The target is the acid stress protein IbaG.

Target sequence: MQPNEVKALLESRIDGCQFHIQGEGCNFQVIAVGDAFEGLSPVKRQQLVYAALSDEIASGALHAISIKTFTPTQWQTAPENVQ

Starting minibinder sequence: SNQILRLVRYLRRRIRRLSRRQKRRVVRTLRRFIRELQAEEPTRANRAMIELFRGEIVLVREGDARAVMRAARKADVKTALSALQIFNAIIEAA

This is the structural model for those sequences.
């Protein structure tokens, strides 16, 4: 699957989150920003996002994908946020 | 299960490129995630994730995938793949 297809799937499946693609080629990274991560431990934040892609990962439509998660407050000062 | 083997092979290649310092950071993060899961309700899914992360620590430190593969055979496929994808994210961030 292409990076923009993954982004569109995540947007359709997780309400209240913004998703950004970072990197190029087959080793791209998805950045997830949302209030849904508030109060979740780091491992739970990861599980939340990967659960939304579990069918595509299990089928092999997605191979390896890395995800970073931020609350909107964390995103404001994140180095990944270049705007 | 084919996706599990494929991902384990990929992650082994990634691990070989890591420095000793990067490997220590990966192990530290895996240990932290284990502690976070241990602090939560002891569900079967949480226990499976913990065993998968323990197998991933062995893979990083020793290059031996047997522990992670044993844990993956006992877990459901989606749980095993989730643990391996989280491992990929930890390696990328190292």
């Amino acid at each position: 699957m292409q990076p923009n297809e993954v982004k569109a799937l995540l947007e359709s499946r997780i309400d209240g989150c913004q998703f950004h693609i970072q990197g190029e080629g087959c080793n791209f990274q998805v950045i997830a920003v949302g209030d849904a991560f508030e109060g979740l431990s780091p491992v739970k934040r990861q599980q939340l996002v990967y659960a939304a892609l579990s069918d595509e990962i299990a089928s092999g439509a997605l191979h390896a994908i890395s995800i970073k998660t931020f609350t909107p407050t964390q995103w404001q000062t994140a180095p990944e946020n270049v705007q | 299960s084919n996706q599990i083997l494929r991902l384990v092979r990929y992650l082994r290649r990634r691990i070989r490129r890591l420095s000793r310092r990067q490997k220590r950071r990966v192990v530290r993060t895996l240990r932290r995630f284990i502690r976070e899961l241990q602090a939560e309700e002891p569900t079967r899914a949480n226990r499976a994730m913990i065993e998968l992360f323990r197998g991933e620590i062995v893979l990083v430190r020793e290059g031996d995938a047997r522990a992670v593969m044993r844990a993956a055979r006992k877990a459901d496929v989606k749980t095993a793949l989730s643990a391996l994808q989280i491992f990929n994210a930890i390696i990328e961030a190292a």

All structures and binding effects described here are computed predictions rather than measurements.

## Mutant 1: position 89

This mutant has glutamate in place of Ala89, which lies on binder helix 5 against target Ser66. Here is what the mutation does to the binder: it sharply lowers predicted affinity. No reliable bound arrangement emerges, perhaps because a long, charged side chain does not fit where a methyl group sat. The starting design remains the parent sequence.

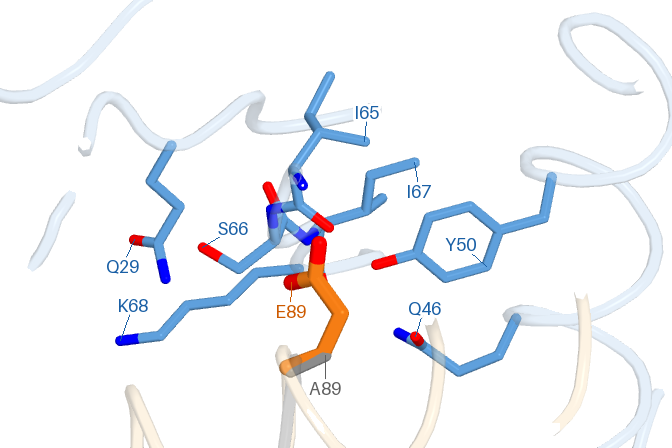
Glutamate (orange) in place of Ala89 (gray), overlaid on the parent pose, with target residues including Tyr50, Ser66 and Ile67 in blue. In every panel, a dashed line is a polar contact in that particular model; the discussion ignores those that don't recur across predictions.

## Mutant 2: positions 81 and 89

Helix 5 receives tyrosine in place of Leu81, which contacts target Ile57 and Ala58, and methionine in place of Ala89, beside target Ser66. Modeling suggests that the pair greatly loosens binding versus the parent sequence. The binder's placement becomes uncertain. Either larger side chain could crowd the interface.

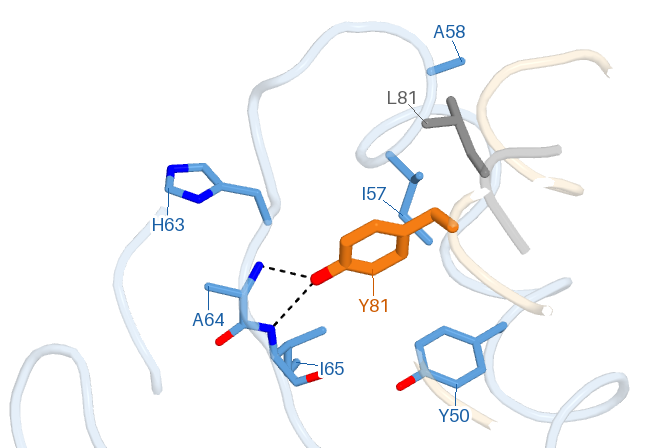
Tyrosine in place of Leu81, with target Tyr50, Ile57 and Ala58.

## Mutant 3: positions 37 and 78

Tryptophan stands in place of Leu37, a helix 2 neighbor of target Val43, and asparagine in place of Lys78, which from helix 5 touches target Ser54 and forms a salt bridge with target Asp55. The predicted effect on binding is strongly detrimental. The model yields no dependable contacts, though added bulk and a lost charge pair are both plausible causes.

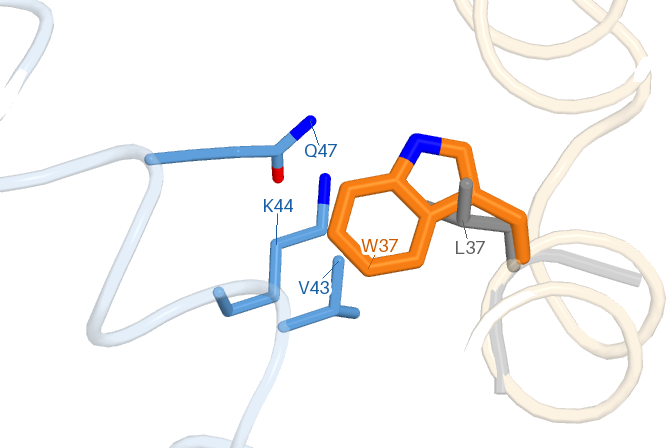
Tryptophan in place of Leu37, overlaid on the parent pose, with target Val43, Lys44 and Gln47.

## Mutant 4: positions 3, 81 and 88

This mutant has serine in place of Gln3, glutamate in place of Leu81 and leucine in place of Asn88. Gln3, on helix 1, meets target Gly60. On helix 5, Leu81 covers target Ile57 and Ala58, and Asn88 hydrogen-bonds to the backbone of target Ile65. In terms of binding, the mutations are expected to make the binder far inferior to the parent sequence. The complex is poorly defined. A charge against a nonpolar patch, or the loss of a hydrogen-bonding amide, may be responsible.

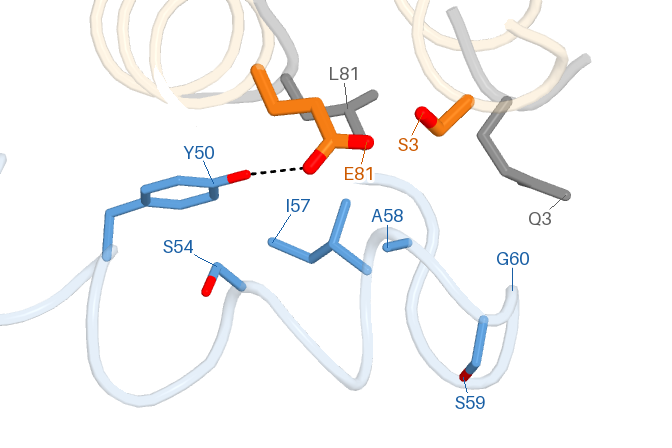
Glutamate in place of Leu81 and serine in place of Gln3, with target Ile57, Ala58 and Gly60.

## Mutant 5: position 85

Arginine goes in place of Gln85 on helix 5. The glutamine rests against target Tyr50 and Ile57, hydrogen-bonds to the target backbone at His63 and Ile65, and bonds to that tyrosine through its own backbone. With the parent sequence as the baseline, the mutation greatly lowers predicted affinity. No trustworthy pose results. An amide both donates and accepts hydrogen bonds, a pairing that the longer, donor-only arginine side chain probably cannot reproduce.

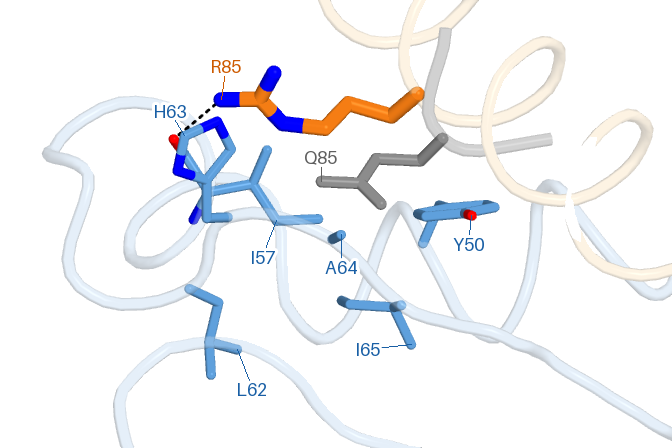
Arginine in place of Gln85, with target Tyr50, His63 and Ile65.

## Mutant 6: position 88

Here tryptophan is in place of Asn88, the hydrogen-bond partner of the target Ile65 backbone. After this mutation, computed affinity is much lower. The binding geometry is unresolved, but a bulky indole seems ill suited to a site where a small amide approaches the target's main chain.

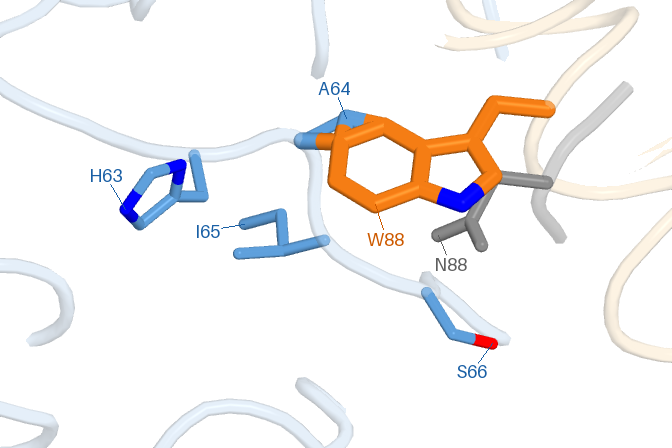
Tryptophan in place of Asn88, with target Ala64, Ile65 and Ser66.

## Mutant 7: positions 33 and 89

This mutant pairs tyrosine in place of Phe33, which reaches target Pro42 and Val43 from helix 2, with glutamine in place of Ala89, next to target Ser66. Together they cut predicted affinity steeply, and the binder cannot be placed with confidence. Glutamine is another long side chain at position 89, which points toward crowding, although this mutant does not separate the two mutations.

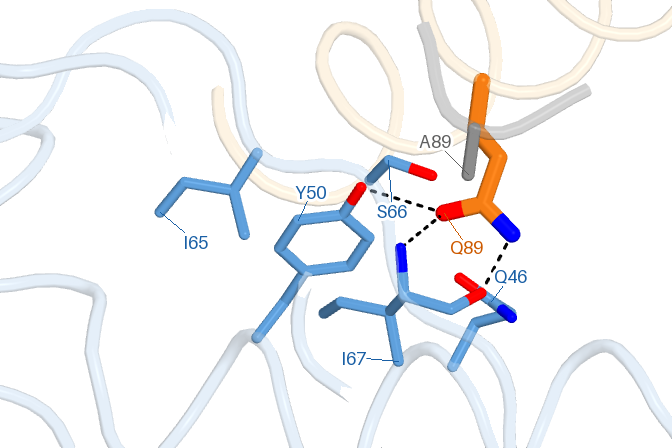
Glutamine in place of Ala89, with target Gln46, Tyr50 and Ser66.

## Mutant 8: positions 3, 33 and 78

The mutations are glycine in place of Gln3, asparagine in place of Phe33 and histidine in place of Lys78. On the target, the original residues contact Gly60, the Pro42–Val43 pair and the Ser54–Asp55 pair, respectively. The modeled complex suggests looser binding than for the parent sequence.

Gly3 only grazes target Ile57 and Ala58, and Asn33 keeps just target Val43. His78 touches and hydrogen-bonds to target Ser54 but lacks the salt bridge. Elsewhere, binder Glu40 gains a hydrogen bond to target Ser41, while binder Glu36 loses its hold on target Ser41 and Val43. Reduced nonpolar coverage and the missing charge pair may outweigh the new bonds.

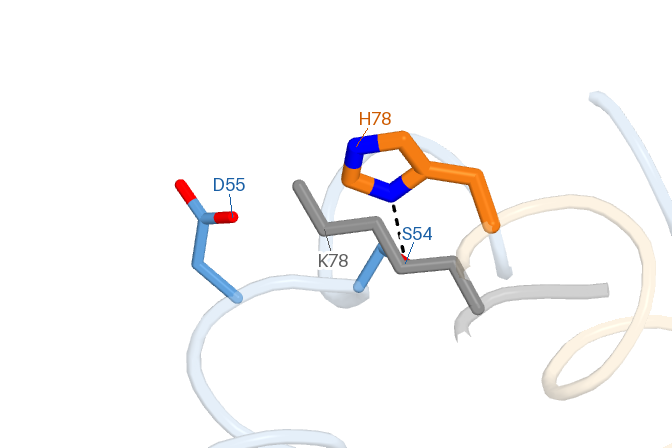
Histidine in place of Lys78, with target Ser54 and Asp55.

## Mutant 9: position 93

Asparagine is in place of Ala93, a residue near the end of helix 5 with no consistent target contact. In terms of predicted binding, this makes the binder far superior to the parent sequence. Asn93 hydrogen-bonds to target Gln29 and lies against target Lys68, apparently extending the interface to strand residues beyond alanine's reach. This mutant becomes the parent sequence.

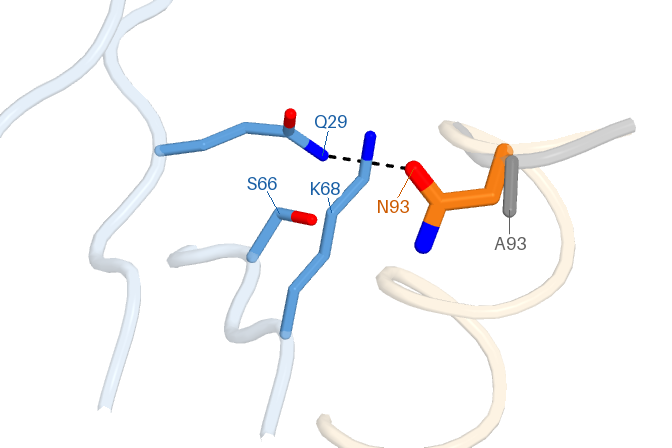
Asparagine in place of Ala93, with target Gln29, Ser66 and Lys68.

## Mutant 10: position 36

Glutamine goes in place of Glu36 on helix 2, which touches target Ser41, Pro42 and Val43 and hydrogen-bonds to that valine's backbone. Relative to the parent sequence, predicted affinity stays near baseline. Gln36 preserves all these contacts, so the negative charge appears dispensable. The mutation is not carried forward.

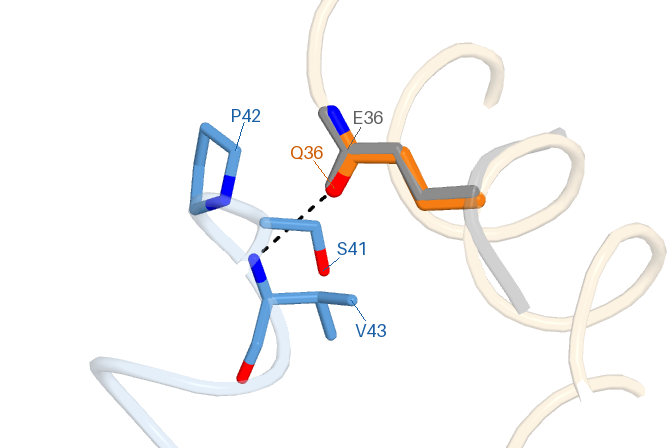
Glutamine in place of Glu36, with target Ser41, Pro42 and Val43.

## Mutant 11: positions 46 and 89

Methionine is in place of Asn46, which hydrogen-bonds from helix 3 to target Lys44, and glycine in place of Ala89, which in this parent lightly brushes target Gln46, Tyr50, Ser66 and Ile67. After these mutations, expected affinity is far lower.

Met46 hardly reaches target Lys44, and Gly89 only skims target Ser66. Binder Leu7, Tyr10 and Glu40 also lose their packing with target Ala64, His63 and Lys44, respectively. The missing hydrogen bond and glycine's tendency to destabilize helices could each contribute.

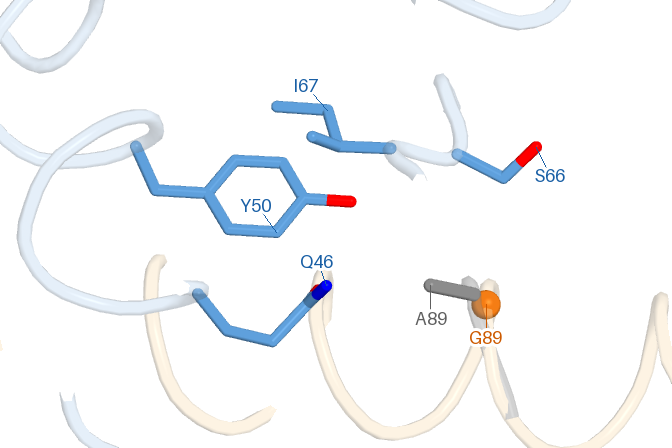
Glycine in place of Ala89, with target Gln46, Tyr50, Ser66 and Ile67.

## Mutant 12: positions 36, 78 and 86

This mutant has isoleucine in place of Glu36, leucine in place of Lys78 and valine in place of Ile86. Glu36 spans target Ser41 to Val43, Lys78 engages target Ser54 and Asp55, and Ile86, on helix 5, meets target Gln46 and Tyr50. The computed effect on binding is severely detrimental. No pose is reliable enough to interpret, but leucine cannot form the salt bridge, isoleucine has no side-chain hydrogen bonding, and valine may leave a gap.

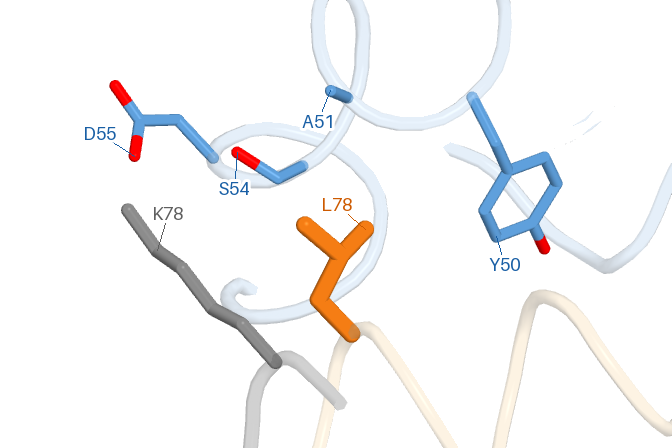
Leucine in place of Lys78, with target Ser54 and Asp55.

## Mutant 13: positions 78 and 82

Helix 5 receives histidine in place of Lys78, the partner of target Asp55, and lysine in place of Ser82, which makes only glancing contact with target Gln47 and Tyr50. The pair is predicted to leave the binder much inferior to the parent sequence. The bound arrangement is uncertain. Mostly uncharged histidine probably forfeits the salt bridge, and lysine may be too long or too charged for position 82.

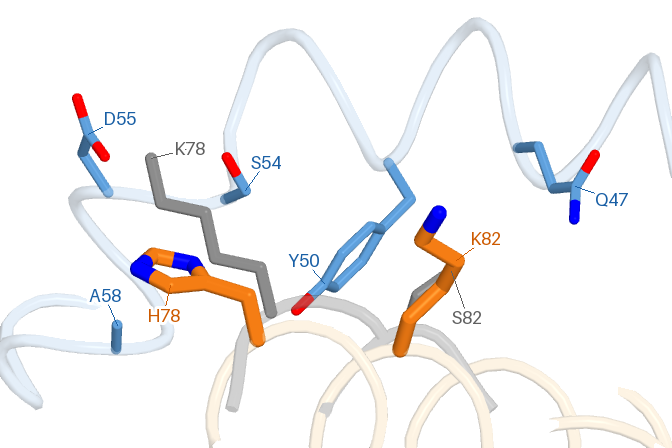
Histidine in place of Lys78 and lysine in place of Ser82, with target Gln47, Tyr50, Ser54 and Asp55.

## Mutant 14: positions 36 and 92

Aspartate is in place of Glu36, which lies along target Ser41 to Val43, and alanine in place of Glu92, which contacts target Gln29 and Ser66 from helix 5. With the parent sequence as the baseline, the pair raises predicted affinity. Asp36 retains only target Ser41, giving up the backbone hydrogen bond, and Ala92 scarcely reaches the glutamate's former neighbors. These diminished contacts do not explain the gain. Both mutations enter the parent sequence.

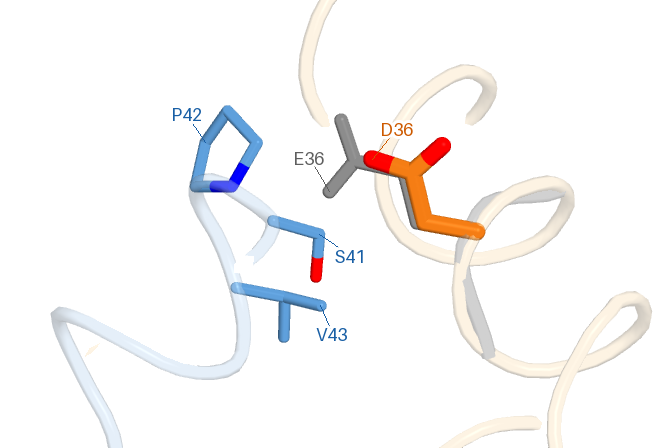
Aspartate in place of Glu36, with target Ser41, Pro42 and Val43.

## Mutant 15: position 40

Aspartate goes in place of Glu40, a binder loop residue that leans on target Lys44 and forms a salt bridge with it. After the mutation, modeled affinity is about the same. Asp40 loses the packing but keeps the salt bridge, suggesting that side-chain length matters little here. The parent sequence retains Glu40.

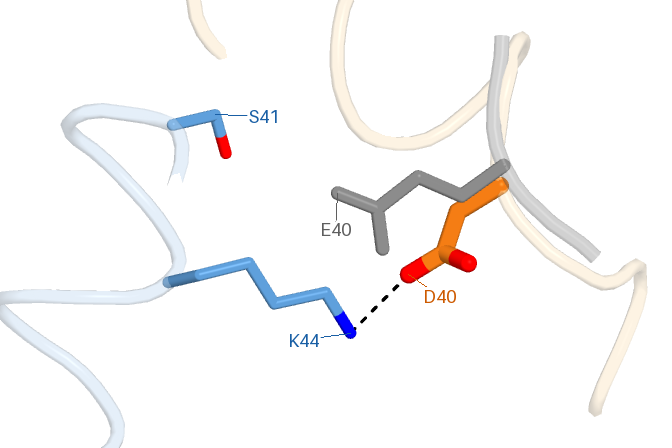
Aspartate in place of Glu40, with target Ser41 and Lys44.

## Mutant 16: positions 33, 82 and 89

The mutations are tyrosine in place of Phe33, isoleucine in place of Ser82 and threonine in place of Ala89. Phe33 covers target Pro42 and Val43, Ser82 just brushes target Gln47, and Ala89 adjoins target Ser66. Here is what the combination does: it raises predicted affinity.

Tyr33 keeps the ring's contacts and also touches and hydrogen-bonds to target Gln46. Ile82 fits against target Gln47, Tyr50 and Ala51. Thr89 rests on target Ile67 and hydrogen-bonds to its backbone and to target Tyr50. These gains seem to outweigh two losses: the salt bridge from binder Glu40, and the contact of binder Asn93 with target Lys68.

No single mutation can take the credit, but the tolerance of Tyr33 here makes Gln89 the likelier problem in mutant 7. All three mutations join the parent sequence.

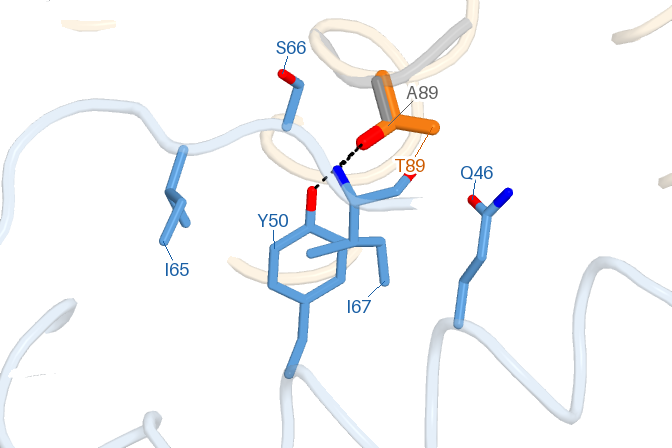
Threonine in place of Ala89, with target Tyr50, Ser66 and Ile67.

## Mutant 17: position 6

Proline is in place of Arg6, which contacts target His63 from helix 1. The modeled complex suggests essentially unchanged binding versus the parent sequence. Pro6 makes no persistent target contact, and binder Tyr10 also loses target His63, so these contacts may contribute little. Proline usually disrupts helices, but may be tolerated this near the start of the chain. Arg6 is retained.

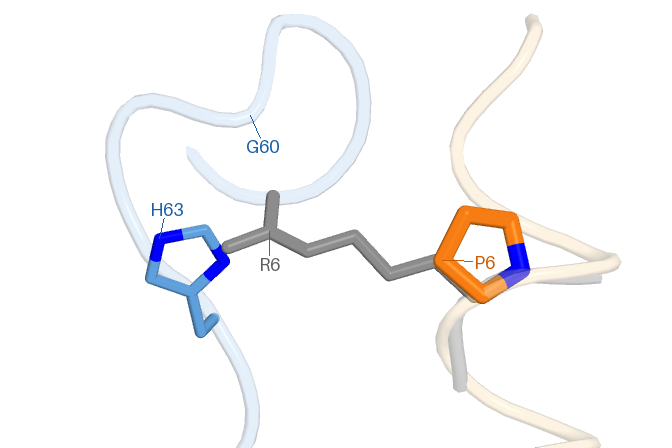
Proline in place of Arg6, with target Gly60 and His63.

## What IbaG favors in a binder

The best design overall is mutant 16, predicted to bind far better than the starting sequence. It differs by Tyr33, Asp36, Ile82, Thr89, Ala92 and Asn93.

Final sequence: SNQILRLVRYLRRRIRRLSRRQKRRVVRTLRRYIRDLQAEEPTRANRAMIELFRGEIVLVREGDARAVMRAARKADVKTALIALQIFNTIIANA

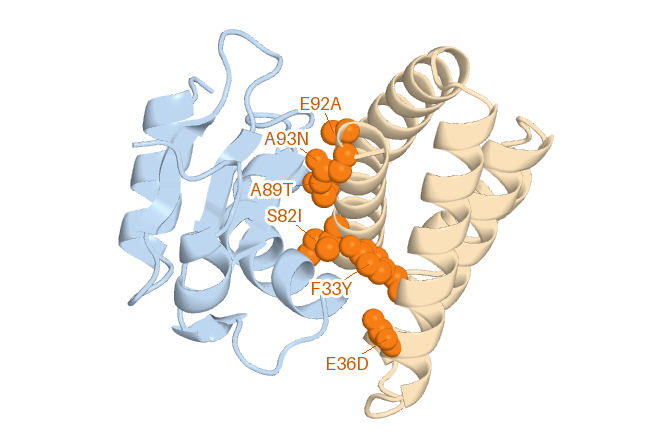
The final complex, with the target pale blue, the binder pale orange and side chains that differ from the start as orange spheres.

The predictions favor an interface carried by binder helix 5. Its nonpolar Leu81, Ile82 and Ile86 cover the target's helical surface around Tyr50 and Ile57, while its positively charged Lys78 pairs with target Asp55. Neutral polar side chains supply hydrogen bonds: binder Gln85, Asn88 and Thr89 to the target backbone at His63, Ile65 and Ile67, and binder Asn93 to target Gln29. Single mutations support the amides at 85, 88 and 93 most directly.

Around target Val43, the favored design has an aromatic ring at binder position 33, supported by nonpolar Leu37 and Phe53, while binder Asn46 hydrogen-bonds to nearby target Lys44. Binder positions 6, 36, 40 and 92 appear more forgiving.

The predictions disfavor arginine at 85, tryptophan at 88 and glutamate at 89. On the less direct evidence of combined mutations, they also argue against glycine or other long side chains at 89, charge at 81 or 82, large aromatics at 37 or 81, and giving up the lysine at 78.